The starting design is an 82-residue minibinder that lays its third and fourth helices against the target, Appr-1-p processing protein.

Target: MLSLKFLRESTIDGDLFNAPETYKVVTVNQVGAMGRGIALSCKERYPNVYREYRKACREKLYFPDDVMVFEEEKIILLATKDDWKAPSTVEIITRGLYGLSRQLPNLKASIAIPPLGMVNGWLKKSQRAEIFSLVVELFHKQDCNVRVYLPDVLYEEVRELYHSK

Starting design: MREIFEDILEVLEKNGGLAKEAISFARKVIKKEKIDFEKDMQKLIKLMQEVFEKTKNIDPKFADEVQFKRLGYLKIYFKETR

Co-folded model of the target and the binder:
């Protein structure tokens, strides 16, 4: 019985909102824009989540160490970059992952995690490996099920890390 | 409300040297005749983030406690200022 699994996005038709897990993690920036990808889908589905997120950003009350938990909508926001134009960095993603790990014991519910800013080409393979290792370190012993949904290229990188001994 | 500021003082005083500004602010708010919830909570939440950043590598147990309280206060803040 593993609390953490890496899965292909195809198992949910490439849409995290199809995932069976209770909470869906949505990757965001810190300037209050939900203009593309999973963040745009979140804004369209859950205007109250967007409104509160935008207010937090405008008031400078949202930091990378924070995940914003929306219990009614079953949404968790995790920052992966400072600005929608800026690159994702290992430092920002790491702060968000530690923030998520601090909140999970209180939720007592399964979560679905998207690729965490790793698909846009800003991070090197070695940096992605650092993030995958941290995800394993933080979440393999959690009481709730954690599922990370990856496109094929990233899924194969995870398989290489844990099969290539 | 005043209880929030009283509760956080108990936590902050566990490492008072690294939380001086936040402690001073919370003490001032507790003494006010009328608390400005929006402004005073905004400032408290920002000061608590600064405490977390200063202490996360020095006293991580203290820093985690501060962060846990701050996230709870942030939820209260957005609910009350919707």
């Amino acid at each position: 019985m593993l609390s953490l699994k890496f899965l292909r996005e195809s198992t949910i038709d490439g849409d995290l909102f199809n995932a069976p897990e209770t909470y869906k993690v949505v990757t965001v920036n810190q300037v209050g824009a939900m203009g593309r990808g999973i963040a745009l889908s979140c804004k369209e589905r859950y205007p109250n989540v967007y409104r509160e997120y935008r207010k937090a950003c405008r008031e400078k009350l949202y930091f990378p160490d924070d995940v914003m938990v929306f219990e009614e909508e079953k949404i968790i926001l995790l920052a992966t970059k400072d600005d929608w134009k800026a690159p994702s960095t290992v430092e920002i993603i790491t702060r968000g992952l530690y923030g998520l790990s601090r909140q999970l014991p209180n939720l007592k519910a399964s979560i679905a995690i998207p690729p965490l800013g790793m698909v846009n080409g800003w991070l090197k393979k070695s940096q992605r490996a650092e993030i995958f290792s941290l995800v394993v370190e933080l979440f393999h012993k959690q009481d709730c099920n954690v599922r990370v949904y990856l496109p094929d290229v990233l899924y194969e990188e995870v398989r290489e890390l844990y099969h290539s001994k | 409300m005043r209880e929030i500021f009283e509760d956080i003082l108990e936590v902050l005083e566990k490492n008072g040297g690294l939380a001086k500004e936040a402690i001073s602010f919370a003490r001032k708010v507790i003494k006010k005749e009328k608390i400005d919830f929006e402004k005073d909570m905004q400032k408290l939440i920002k000061l608590m983030q600064e405490v977390f950043e200063k202490t996360k590598n020095i006293d991580p147990k203290f820093a985690d406690e501060v962060q846990f309280k701050r996230l709870g206060y942030l939820k209260i803040y957005f609910k009350e200022t919707r």

All structures are models, and each effect on binding comes from a computed interface score, not an experiment.

Binder Ile45, Lys46, Leu74 and Tyr77 gather around target Leu61, while binder Phe78 rests against target Glu52, Lys55, Ala56 and Met68. Among the polar contacts, binder Gln42 and Tyr77 hydrogen-bond to target Glu59, and binder Arg70 forms a salt bridge with target Asp66. This design begins as the current lead, and each variant is built on and compared with the lead of the moment.

The first design, p.Phe52Met + p.Arg70Pro, is predicted to bind far worse. In the lead, binder Phe52 lies against target Asp65 and binder Arg70 pairs with target Asp66; the variant cannot be placed reliably. Proline removes a charge and may distort helix 4, though the two mutations are not tested separately.

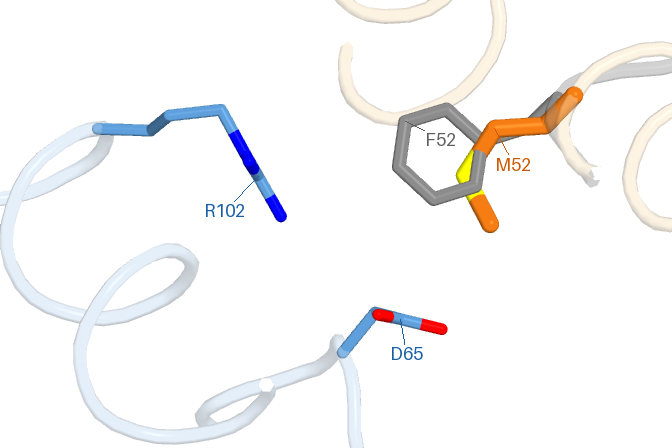
p.Phe52Met laid onto the lead's pose, with the old side chain gray, the new one orange, and target Asp65 and Arg102 blue. Each close-up shows one of several predicted models, with close polar atoms joined by dashes; the text follows the consensus of the predictions, so the two can differ.

Next, p.Lys46Gln is expected to hurt binding greatly. Binder Lys46 hydrogen-bonds to the backbone of target Glu59 and runs along target Lys60 and Leu61. With glutamine no dependable binding mode emerges, perhaps because the shorter, neutral side chain cannot do both jobs.

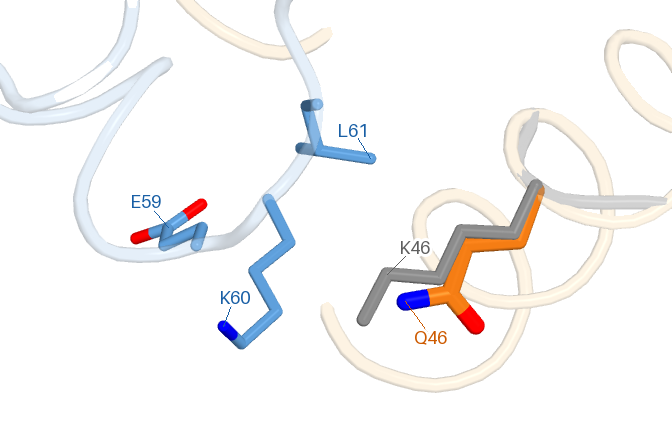
p.Lys46Gln overlaid on the lead's pose, with target Glu59, Lys60 and Leu61.

With p.Phe78Glu, the design is a poorer predicted binder. The original ring covers target Ala56 and Met68 along with Glu52 and Lys55. The variant's placement is uncertain, but a carboxylate probably suits neither the nonpolar surface nor the nearby acid.

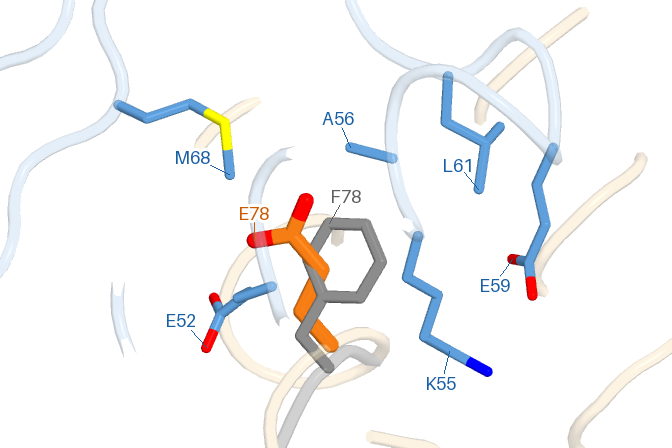
p.Phe78Glu overlaid on the lead's pose, near target Glu52, Lys55, Ala56 and Met68.

The mutation p.Leu74Tyr is predicted to weaken binding sharply. Binder Leu74 makes a hydrophobic contact with target Leu61. Tyrosine may be too bulky or polar for that space, although there is no trustworthy model of the complex to confirm it.

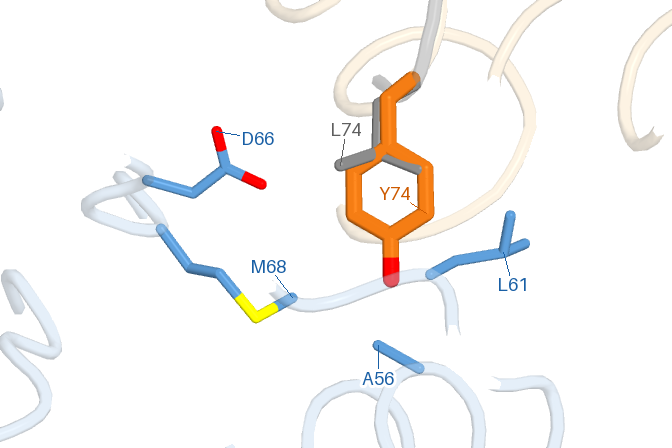
p.Leu74Tyr overlaid on the lead's pose, with target Ala56, Leu61, Asp66 and Met68.

Predicted binding is about the same with p.Phe52His, which is not kept. Where phenylalanine leans on target Asp65, histidine only grazes Asp65 and Arg102, and binder Gln49 loses its hydrogen bond to target Asp65. Neither the packing nor that bond appears essential.

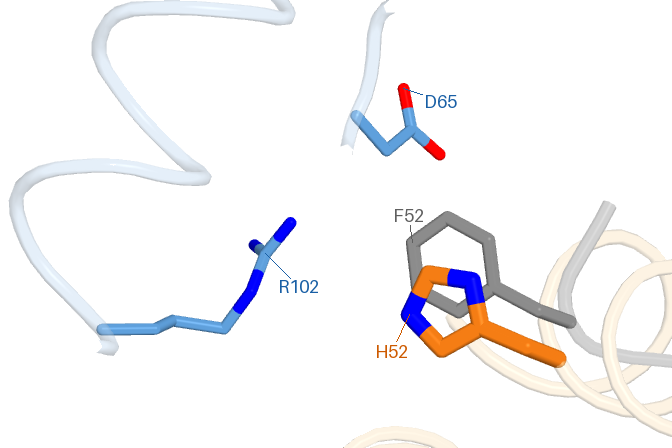
p.Phe52His beside target Asp65 and Arg102.

The p.Glu50Lys design is far superior by the score and becomes the current lead. Neither side chain at this helix 3 position touches the target consistently, so contacts do not explain the gain. Reversing the charge might ease longer-range repulsion from the target's acidic residues.

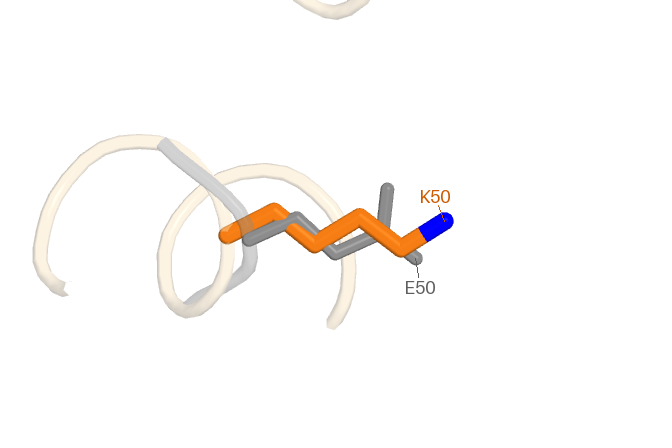
p.Glu50Lys, with no target residue close enough to draw.

On the Lys50 background, p.Arg70Met is predicted to bind much worse. In the current lead, binder Arg70 hydrogen-bonds to the backbone of target Leu61, rests on target Phe63 and forms a salt bridge with target Asp66. Methionine could offer packing but neither polar interaction, a likely reason the variant finds no convincing fit.

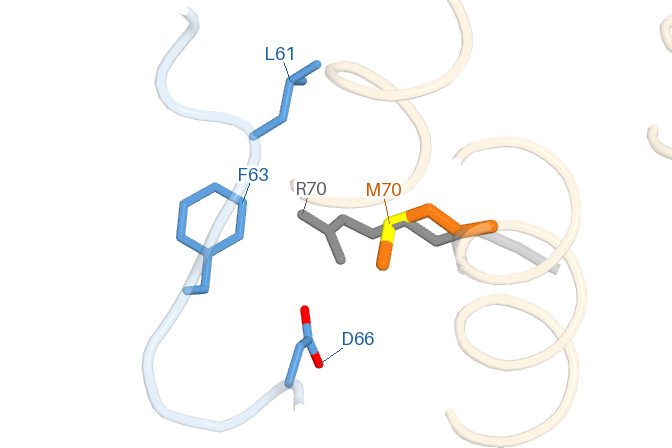
p.Arg70Met with target Leu61, Phe63 and Asp66.

The pair p.Tyr77Phe + p.Arg82Ser is far inferior by the score, and its position on the target is unresolved. Binder Tyr77 lies against target Glu59 and Leu61 and hydrogen-bonds to the glutamate, whereas the binder's terminal Arg82 has no lasting contact. The missing hydroxyl is the likelier cause, but this design does not isolate it.

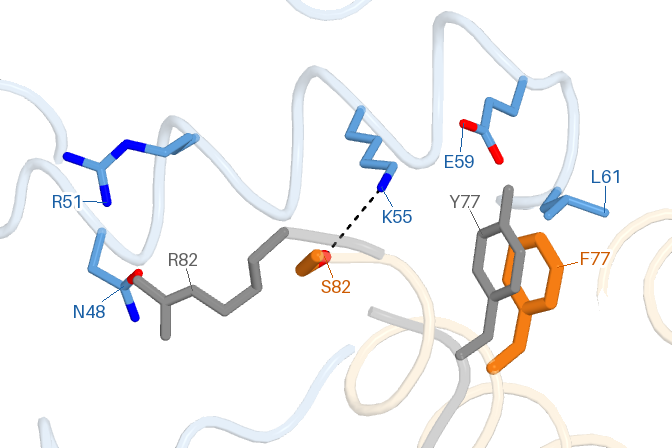
p.Tyr77Phe + p.Arg82Ser with target Asn48, Arg51, Lys55, Glu59 and Leu61.

A single change at the terminus, p.Arg82Lys, leaves predicted binding essentially level. Both residues are positive and neither engages the target steadily. The current lead keeps its arginine.

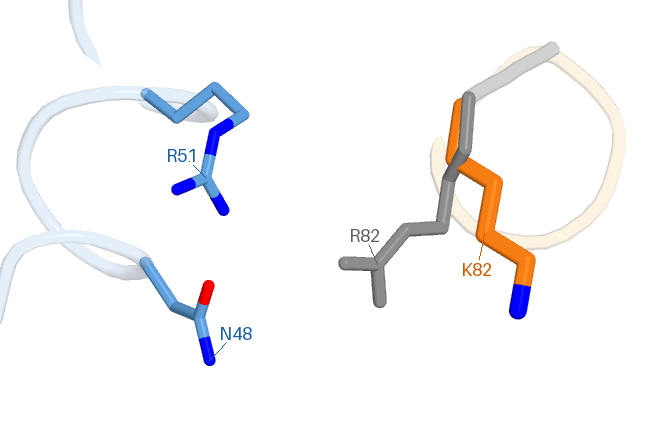
p.Arg82Lys near target Asn48 and Arg51.

With p.Asp64Asn, the design roughly ties the current lead by the score and is set aside. On binder helix 4, Asp64 just brushes target Arg102, while asparagine settles against it. Closer packing may offset the lost charge, or the position may matter little.

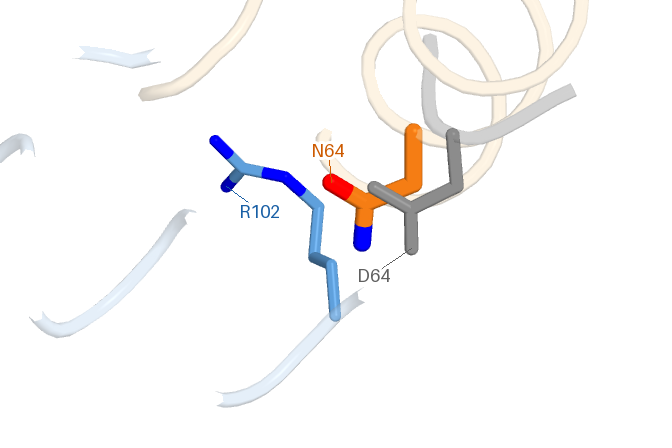
p.Asp64Asn beside target Arg102.

Combining p.Arg70Trp + p.Leu71Lys gives a much poorer predicted binder. Both original residues meet target Asp66, arginine through a salt bridge and leucine through packing, and the variant has no reliable docked arrangement. Tryptophan cannot reproduce the salt bridge, which fits the earlier substitutions at position 70, though the lysine may also contribute.

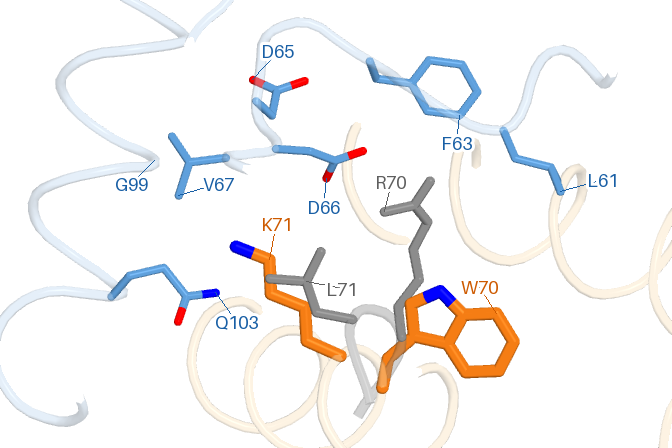
p.Arg70Trp + p.Leu71Lys overlaid on the lead's pose, near target Leu61, Phe63, Asp66 and Gln103.

Adding a hydroxyl through p.Phe78Tyr is expected to hurt binding severely. In the current lead, binder Phe78 sits against target Glu52, Lys55 and Ala56. The tyrosine's contacts cannot be read with confidence, but this patch may have little room for a longer ring with a polar tip.

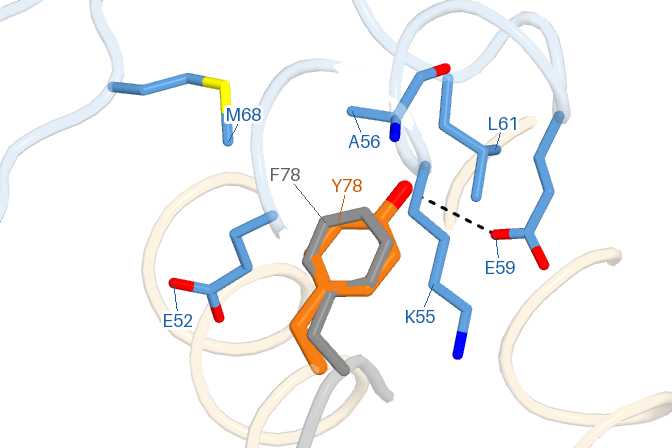
p.Phe78Tyr facing target Glu52, Lys55, Ala56 and Met68.

The design p.Gln42Met + p.Lys46His is predicted to bind far worse. Binder Gln42 only skims target Glu59 and Leu61 in the current lead, and methionine packs against Leu61. Histidine moves the backbone hydrogen bond of position 46 from target Glu59 to Lys60 and touches target Leu61 and Phe63. Binder Tyr77 also stops packing against Glu59. New contacts from binder Lys75, Phe78 and Thr81 to target Glu71, Leu61 and Lys55, respectively, do not compensate. A looser hold on Glu59 is a plausible cause, though neither mutation can be blamed alone.

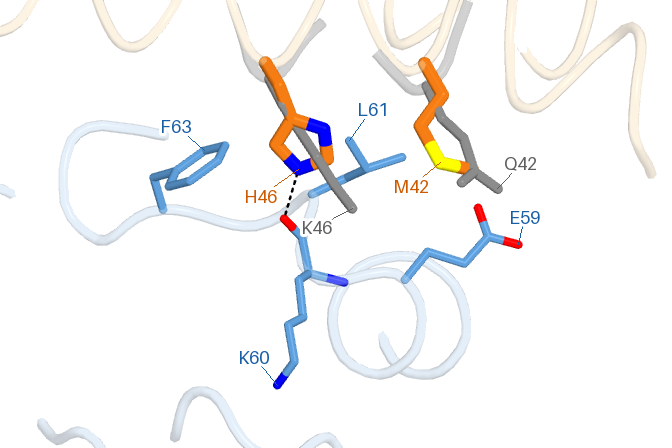
p.Gln42Met + p.Lys46His with target Glu59, Lys60, Leu61 and Phe63.

The swap p.Lys56Arg makes no appreciable difference to predicted binding and is not carried forward. Either binder residue forms a salt bridge with target Asp65 while sitting near the like charge of target Arg95. An added contact between binder Leu71 and target Gln103 brings no evident benefit.

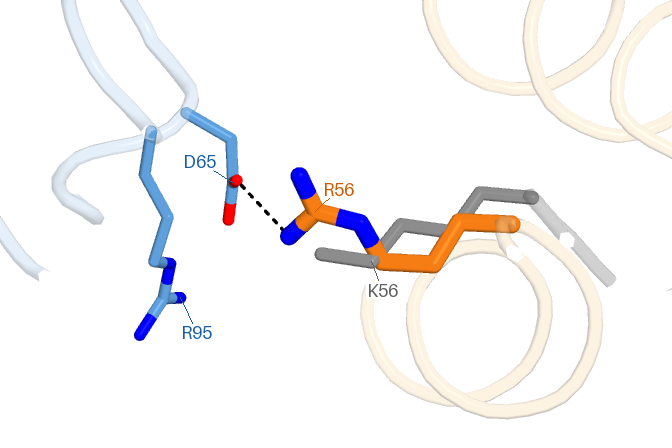
p.Lys56Arg with target Asp65 and Arg95.

Together, p.Ile45Leu + p.Phe78Leu are predicted to strengthen binding, and both join Lys50 in the current lead. Each leucine keeps its predecessor's target partners: Leu61 for position 45, and Glu52, Lys55 and Ala56 for position 78. Elsewhere, binder Gln42 gains a hydrogen bond to target Glu59 and binder Asp64 gains packing and a salt bridge with target Arg102, while binder Lys46 slips off target Lys60. The leucines may let the helices seat better, but their separate shares are unknown.

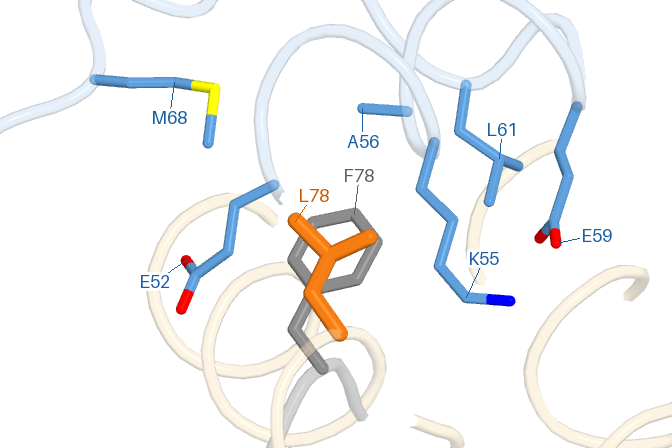
p.Phe78Leu facing target Glu52, Lys55, Ala56 and Met68.

Shortening a helix 3 side chain with p.Gln49Asn yields a better predicted binder, which becomes the current lead. Asparagine stays against target Phe63 but gives up the hydrogen bond to target Asp65. Binder Lys46 regains its contact with target Lys60, and binder Asp64 loses its packing against target Arg102 while keeping the salt bridge. These exchanges do not clearly explain the gain.

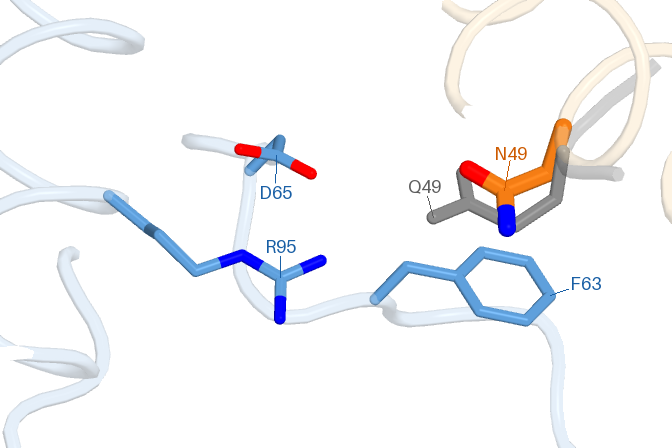
p.Gln49Asn with target Phe63, Asp65 and Arg95.

The best design overall carries p.Ile45Leu + p.Gln49Asn + p.Glu50Lys + p.Phe78Leu. It is predicted to bind far better than the start, and its interface is modelled with confidence.

Final design: MREIFEDILEVLEKNGGLAKEAISFARKVIKKEKIDFEKDMQKLLKLMNKVFEKTKNIDPKFADEVQFKRLGYLKIYLKETR

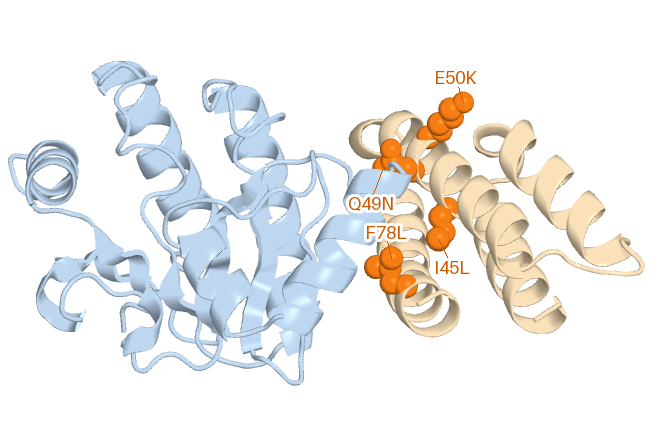
The final complex, with the target pale blue, the binder pale orange and side chains that differ from the start as orange spheres.

Against this target, the predictions favor a binder that surrounds target Leu61 with nonpolar surface and supplies polar partners for target Glu59 and Asp66. On the binder, that means a long, positive lysine at 46, arginine at 70, leucine at 74 and probably the hydroxyl of tyrosine at 77. They also favor leucines at 45 and 78 as a pair, the short amide of asparagine at 49, and lysine over glutamate at 50 despite its lack of steady contact. Binder positions 52, 56, 64 and 82 tolerate the similar residues tried singly. The changes to avoid, by these predictions, are replacing Lys46 or Arg70, putting a bulky tyrosine at 74, and placing an acid or a hydroxyl-bearing ring at 78.